# Editing a minibinder against a type VII secretion system-associated protein

The target is a type VII secretion system-associated protein from Actinomycetes.

Target sequence: MSEDQWVLLVDPAWHPESTADGAEVPSPPPQAVVGGWLARADGSVSRFEPNPSYEPAAEDSPTDPLDAVLRLSARDEADFDQLAAVFRESAFAVAVDTDKAPLIAPSPDNIPCLLVTTAPAHRRRVRAAGWRPAGPVDLVRLLNEYDGVDLLLNPGAPGCLRLLADSVEEIMR

Starting binder: MLRYLEGISVADGEITFTFKEIDIRDPSKTREVTLTVPEEQGRAMKRTLEVVMDVFYVLLVDAN

Modelled complex:
Amino acid sequence: MSEDQWVLLVDPAWHPESTADGAEVPSPPPQAVVGGWLARADGSVSRFEPNPSYEPAAEDSPTDPLDAVLRLSARDEADFDQLAAVFRESAFAVAVDTDKAPLIAPSPDNIPCLLVTTAPAHRRRVRAAGWRPAGPVDLVRLLNEYDGVDLLLNPGAPGCLRLLADSVEEIMR
Amino acid sequence: MLRYLEGISVADGEITFTFKEIDIRDPSKTREVTLTVPEEQGRAMKRTLEVVMDVFYVLLVDAN
């Protein structure tokens, strides 16, 4: 490979307009690009990089790969191994209080949880003083600092899911 | 012409994407694209794409 290339994910709600003459397929507009992986000419590849300009076109447009899997899982269309595979490659934001400590709040089923989002679009559903970026290893570390605290992914969203702390540890083992 | 990701393989420090091109004149047309990747990162990308390739539209584009 002689130059850098992106492997892009595009909003399923965007459709390229076809032409009768078989002209070039239009490139997606920047706001339809969910994100991607950058494969560099030197043979390295980035982690998944979210596109900060992404604007989901519909309510059922997923915000990122993990949100997509969470939505599938909510419909019993993804299993735990598929969720785990995507979770390991995801980035998160942890809700924090005014002292910048992780915010712990009860889930809908009344279990204390660390509140975590997969994309900025989900943050408005959580009353928090701020947000701290985290990788999946950071989430395991945070969960180990507390007794009886689980992980609540995308609170109030269509794919909202409570993961047991033990399940997060198993995913990351 | 439209195309969508049909298959992914990882071997020998490469990831290969197989796209099906939607062309009425040749409905069986496929195209392969191969990138050099570290084995572990290629497998991680493949694992994610296999889960989400039926959800998202996948494109390969030059970064320049």

Every structure and binding outcome here is a computed prediction, and none has been measured.

## Design 1: M45R+A63E

Q: What do M45R in the binder's helix and A63E in its tail do?

A: The design is predicted to bind better, and both edits carry forward. Arg45 gives up methionine's contact with target Val7, but forms a salt bridge to target Glu89 and a hydrogen bond to the backbone of target Ser46. Glu63 keeps alanine's backbone bond to target Asp4 despite their like charges. Neither edit can take the credit alone.

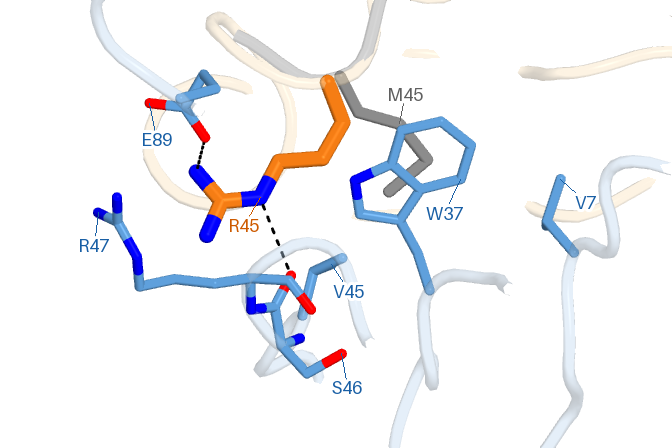
M45R among target Val7, Trp37, Ser46 and Glu89, with the old side chain gray, the new one orange and target residues blue. Dashes in these pictures mark polar contacts in a single prediction; the text follows the consensus of the predictions, so the two can differ.

## Design 2: V37E+L60F

Q: How does the binder fare with two strand edits, V37E+L60F?

A: It is predicted to bind far worse than the best design so far. Previously, binder Val37 rests against target Val45, and binder Leu60 against target Gln5. The variant cannot be placed reliably, so its contacts are unknown. A charge beside a nonpolar group may be costly, or the larger ring may not fit.

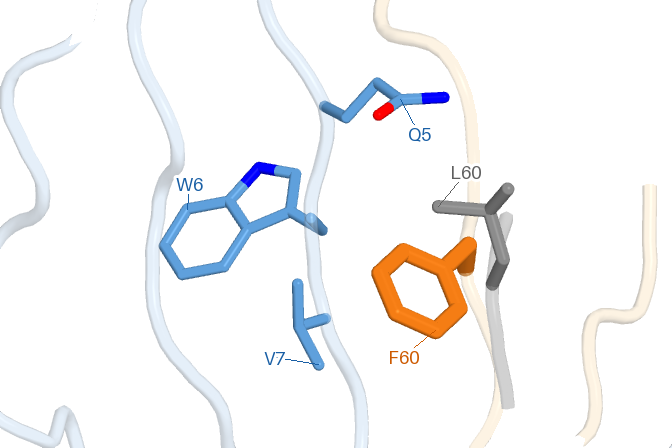
L60F beside target Gln5, Trp6 and Val7.

## Design 3: L35E+L59M

Q: What follows when L35E+L59M replaces two strand leucines?

A: Predicted affinity is much lower. Glu35 loses leucine's contact with target Ala39 and only grazes target Gln5. Met59 keeps its backbone bond to target Leu8 but leaves target Val10, and the whole binder shifts. One possible cause is repulsion between the new glutamate and the target's acidic N-terminus.

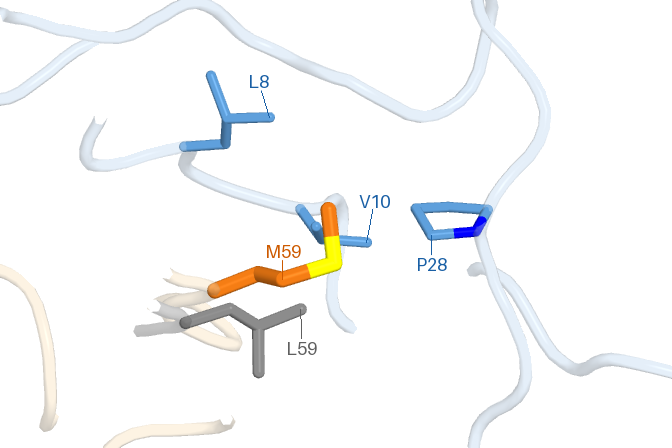
L59M with target Leu8, Val10 and Pro28.

## Design 4: L49G+D62E

Q: L49G+D62E removes a helix side chain and lengthens an acid on the last strand. What results?

A: The design underperforms badly in silico, with no dependable bound structure. Before the edits, binder Leu49 lies against target Trp37 and binder Asp62 hydrogen-bonds to target Gln5. Glycine cannot supply that packing and tends to destabilize helices, while glutamate may overshoot the bond. Either could be responsible.

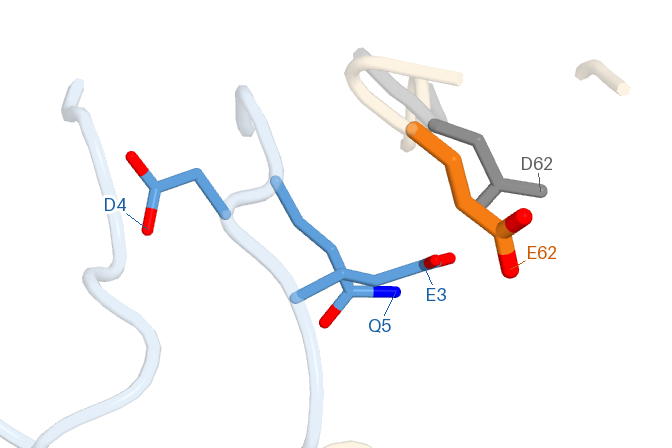
D62E near target Glu3, Asp4 and Gln5.

## Design 5: R45M+Y57H

Q: What about R45M+Y57H, which restores the helix methionine and changes the ring that begins the last strand?

A: This design is predicted to bind more tightly and becomes the best design so far, carrying Y57H+A63E relative to the start. Met45 regains target Val7 and gives up the salt bridge. His57 keeps tyrosine's contacts with target Val10, Pro12 and Trp14, and adds hydrogen bonds to the backbone of the latter two. Its ring nitrogens plausibly suit this loop, though the restored nonpolar packing may also contribute.

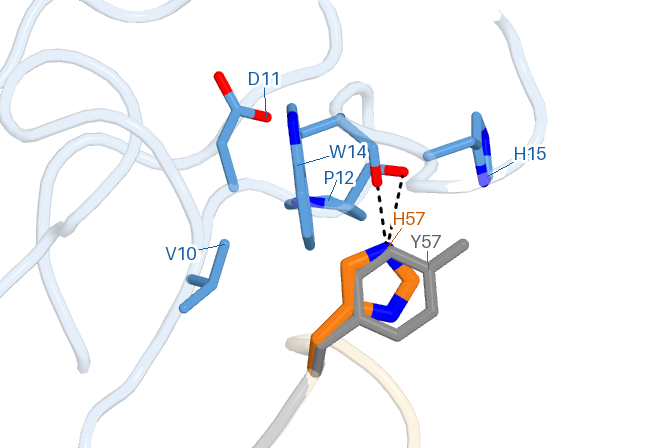
Y57H against target Val10, Pro12 and Trp14.

## Design 6: T48W+L49D

Q: How does the helix respond to T48W+L49D?

A: Binding is predicted to be far weaker, and no trustworthy placement emerges. Both original residues touch target Trp37, and binder Thr48 also meets target Pro65. Aspartate would probably be stripped of water against this nonpolar patch, and tryptophan may crowd it.

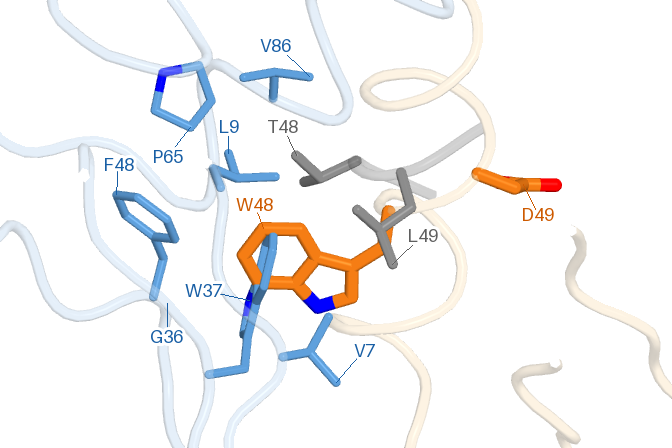
T48W+L49D laid onto the earlier design's pose, near target Trp37, Pro65 and Val86.

## Design 7: L35K+L59I

Q: What happens when L35K+L59I puts a positive charge on one strand and a leucine isomer on another?

A: Predicted affinity is about the same, and neither edit is kept. Lys35 trades contact with target Ala39 for hydrogen bonds to target Gln5 and the backbone of target Glu3. Ile59 still covers target Val10 and Pro28 and adds packing against target Leu8. The polar bonds may offset the lost contact.

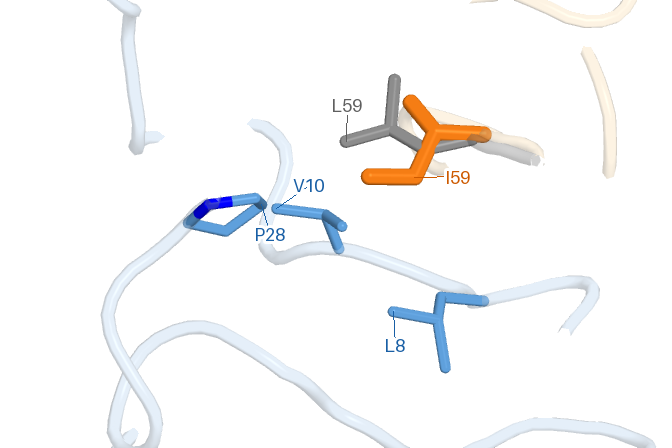
L59I with target Leu8, Val10 and Pro28.

## Design 8: R25D+D62T

Q: R25D+D62T reverses a loop charge and neutralizes a strand acid. Which way does it go?

A: The design is predicted to bind much more weakly. Arginine's hydrogen bonds to the backbone of target Gly22 and Ala23 vanish, and binder Asp25 finds no lasting partner. Thr62 still touches target Glu3 but loses the bond to target Gln5. That loss may matter, as may placing an acid near the target's acidic loop.

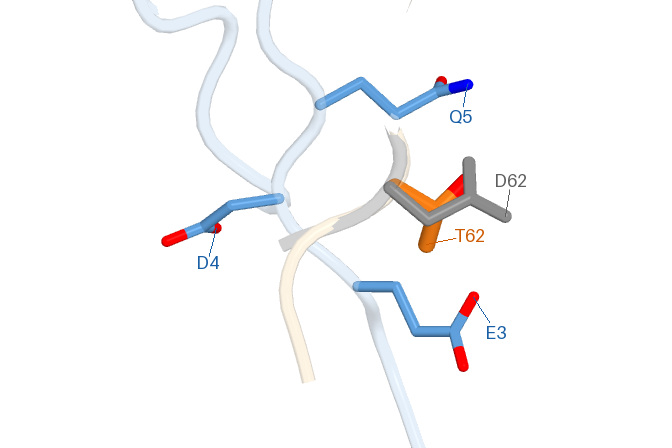
D62T near target Glu3, Asp4 and Gln5.

## Design 9: L59F+E63D

Q: What comes of an aromatic strand residue and a shorter tail acid, L59F+E63D?

A: The design performs much like the best design so far in silico. Phe59 retains leucine's contacts and also reaches target Trp14. Asp63 preserves the hydrogen bonds to target Asp4 and Trp6. The ring appears to fit, but the added contact brings no evident gain.

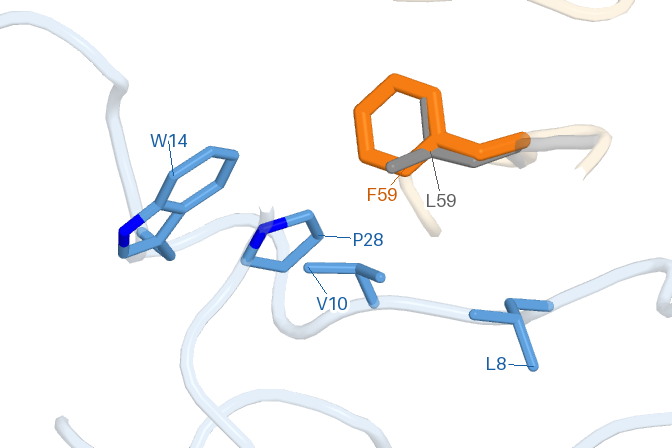
L59F among target Val10, Trp14 and Pro28.

## Design 10: R25K+L59Y

Q: And if R25K+L59Y puts lysine in the loop and tyrosine on the strand?

A: Predicted binding hardly changes. Lys25 only brushes the target loop that arginine hydrogen-bonds to. Tyr59 reaches target Trp14, while binder His57 loses its packing there and its bond to target Pro12. The two rings may compete for the same surface.

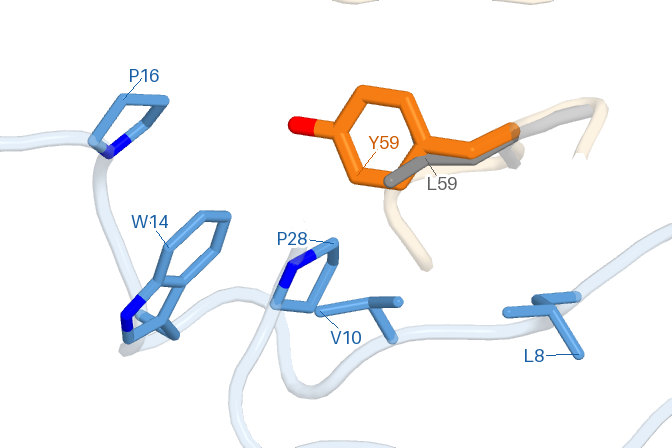
L59Y among target Val10, Trp14, Pro16 and Pro28.

## Design 11: V37I+E63Q

Q: V37I+E63Q enlarges a strand side chain and removes a tail charge. Does it matter?

A: Predicted affinity stays level. Ile37 meets target Val45 just as valine does. Gln63 keeps the backbone bond to target Asp4 and leans on target Trp6 without hydrogen-bonding to it. A negative charge at binder position 63 therefore seems dispensable.

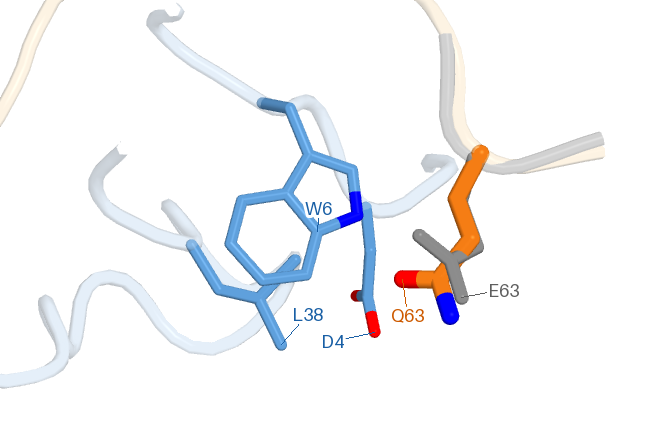
E63Q beside target Asp4, Trp6 and Leu38.

## Design 12: R3M+F19H

Q: What is the effect of R3M+F19H, on the binder's first and second strands?

A: The design is predicted to bind worse. Binder Arg3 and Phe19 only skim target Gln5 and Val7, respectively, and their replacements make no consistent contact. Such faint contacts explain little. Phenylalanine may instead support the binder's own fold.

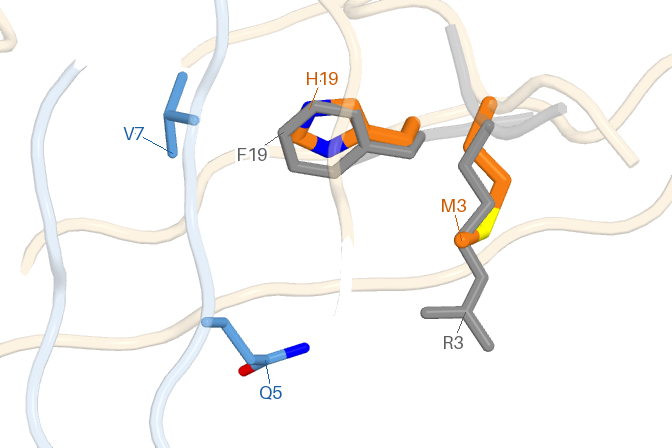
R3M+F19H near target Gln5 and Val7.

## Design 13: L2I+L35K

Q: How does the strand lysine fare with a different partner, in L2I+L35K?

A: It ties with the best design so far in silico. Ile2 keeps leucine's contact with target Pro16 and adds target Pro26, while binder Lys35 again exchanges target Ala39 for a bond to target Gln5. Position 35 apparently accepts a positive charge.

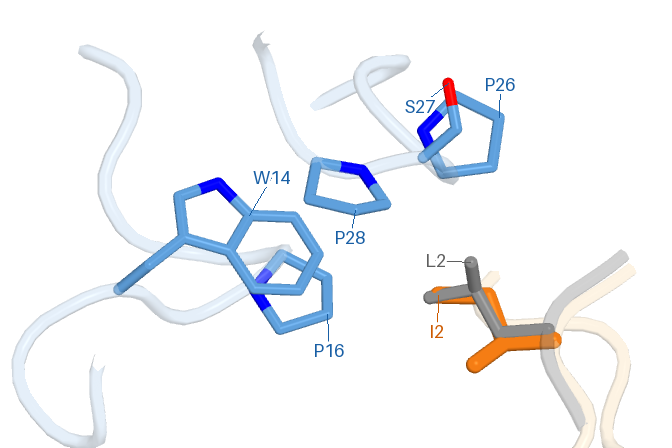
L2I near target Trp14, Pro16 and Pro26.

## Design 14: I24W+T48I

Q: What does I24W+T48I do by adding bulk to the loop and the helix?

A: Predicted affinity is essentially unchanged. Trp24 swaps target Pro16 and Val25 for target Glu17, Ser18 and Pro26. Ile48 keeps threonine's contacts with target Trp37 and Pro65 and adds target Glu89, suggesting that the threonine hydroxyl is not essential.

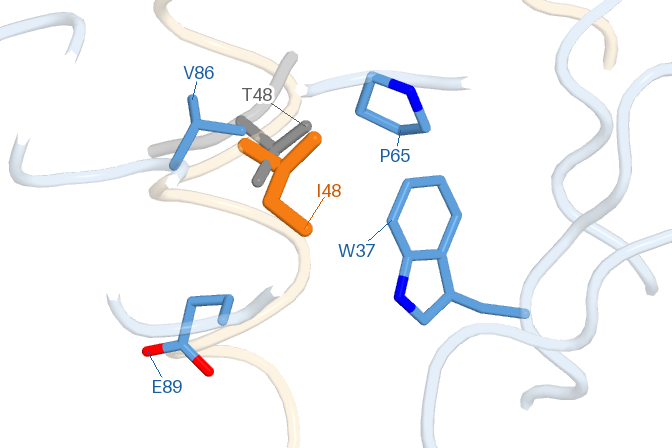
T48I among target Trp37, Pro65, Val86 and Glu89.

## Design 15: A44Q+L59M

Q: What if the strand methionine returns alongside a helix edit, as A44Q+L59M?

A: The design is predicted to bind about equally well. Gln44 touches target Glu89 as alanine does, and binder Met59 holds all of leucine's contacts. Since methionine is tolerated here, L35E becomes the likelier cause of the drop in design 3.

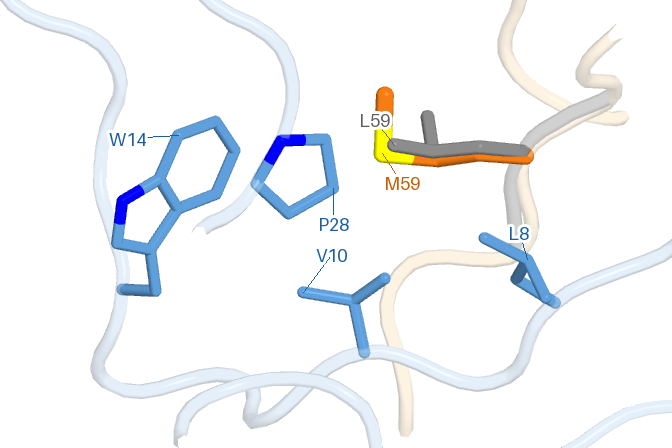
L59M with target Leu8, Val10, Trp14 and Pro28.

## Design 16: R25A+A44E

Q: R25A+A44E trims the loop arginine and adds an acid to the helix. What should we expect?

A: There is little change in predicted binding. Ala25 loses arginine's hold on target Gly22 and Ala23, and binder Glu44 sits against target Glu89 despite the like charge. Arginine's bonds thus seem optional, which points to D62T or the new charge of binder Asp25 in design 8.

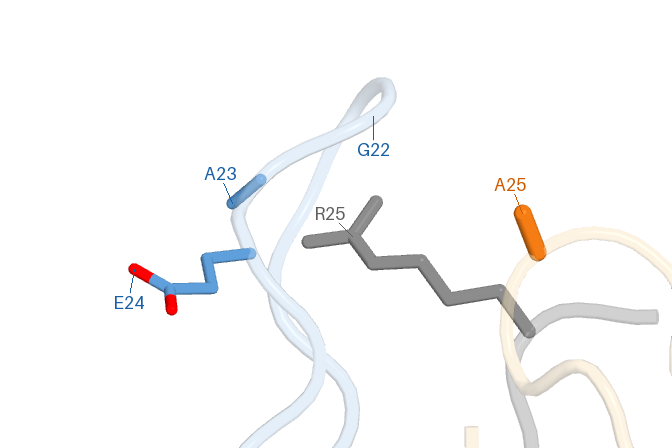
R25A beside target Gly22, Ala23 and Glu24.

## Design 17: I24P+R25K

Q: What happens when I24P+R25K changes neighboring loop residues?

A: The in silico result is about even. Pro24 keeps isoleucine's contact with target Val25 but loses target Pro16, and binder Lys25 scarcely reaches target Gly22. These loop contacts seem to contribute little.

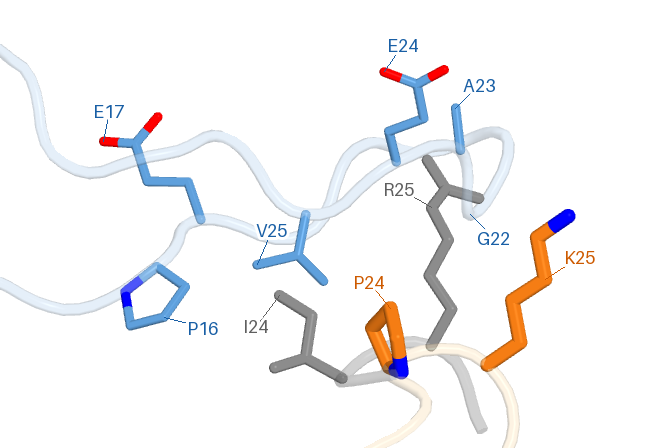
I24P+R25K near target Pro16, Gly22, Ala23 and Val25.

## Design 18: Q41E+A44T

Q: How does Q41E+A44T, early in the helix, compare?

A: Predicted affinity is similar. Glu41 reproduces glutamine's contacts with target Ser44 and Val45, including the hydrogen bond to the backbone, probably because the two have nearly the same shape. Thr44, like alanine, touches target Glu89.

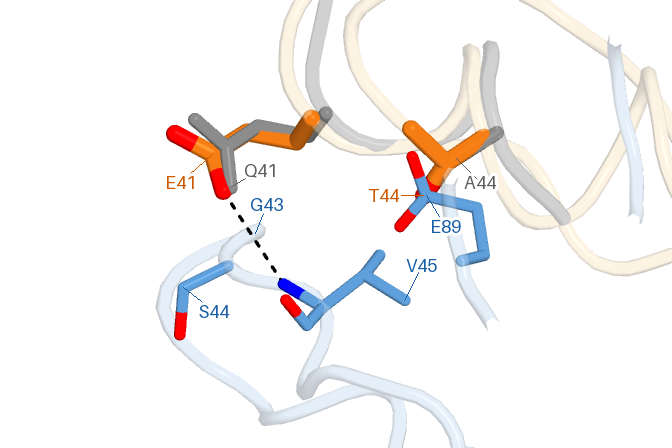
Q41E+A44T with target Ser44, Val45 and Glu89.

## Design 19: L35M+V58I

Q: What do two nonpolar strand swaps, L35M+V58I, yield?

A: The design is predicted to bind about as tightly as the best design so far and is not kept. Met35 retains target Ala39 and adds target Val7, while binder Ile58 rests on target Leu9 as valine does. The longer reach offers no apparent advantage.

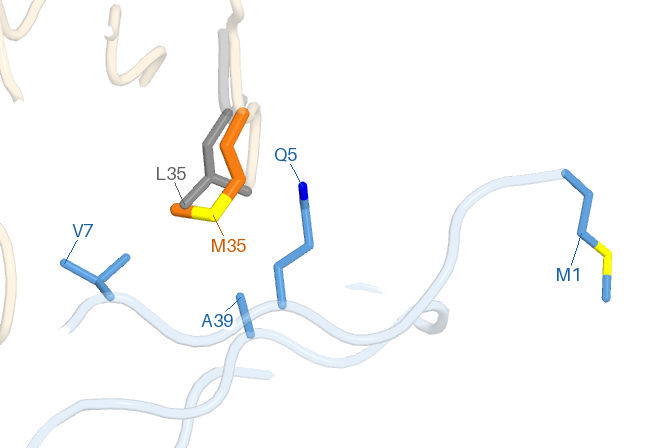
L35M near target Gln5, Val7 and Ala39.

## The final design and what the target wants

The overall best is design 5, which differs from the start by Y57H+A63E and is predicted to bind far better than the starting binder.

Final sequence: MLRYLEGISVADGEITFTFKEIDIRDPSKTREVTLTVPEEQGRAMKRTLEVVMDVFHVLLVDEN

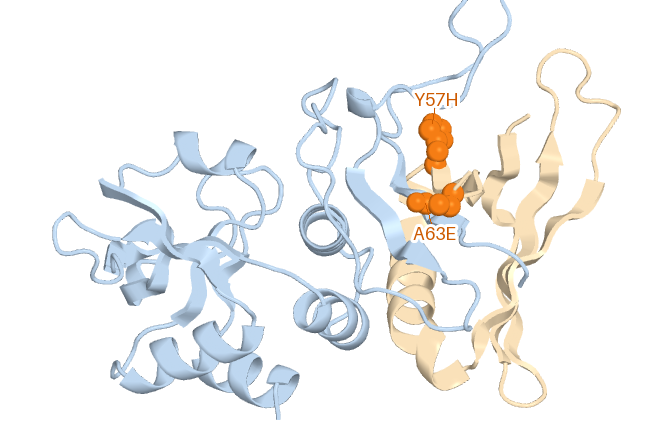
The whole final complex, with the target pale blue, the binder pale orange and the Y57H+A63E side chains as orange spheres.

The predictions favor a binder strand that pairs with the target's backbone, joining binder positions 57, 59, 61 and 63 to target Val10, Leu8, Trp6 and Asp4. Histidine at 57 adds hydrogen bonds to the adjoining target loop, and a polar residue at 63 can reach target Trp6, although neither edit is tested alone. Position 59 accepts a range of sizable aliphatic or aromatic side chains.

They also favor a largely nonpolar helix face. Binder Met45, Thr48 and Leu49 cover target Trp37, while binder Val51, Val55 and the adjacent Phe56, all left unedited, meet the target's helices. Nearby, valine or isoleucine at binder position 37 suits target Val45. Binder positions 24 and 44 are permissive, and extra contacts at the rim bring little predicted gain.

The predictions argue against acids at binder positions 25, 35, 37 and 49, and against glycine at 49, tryptophan at 48 or phenylalanine at 60. They favor keeping binder Arg3 and Phe19, along with binder Asp62 and its bond to target Gln5. Each of these cautions comes from paired edits, so the part played by any single residue remains an inference.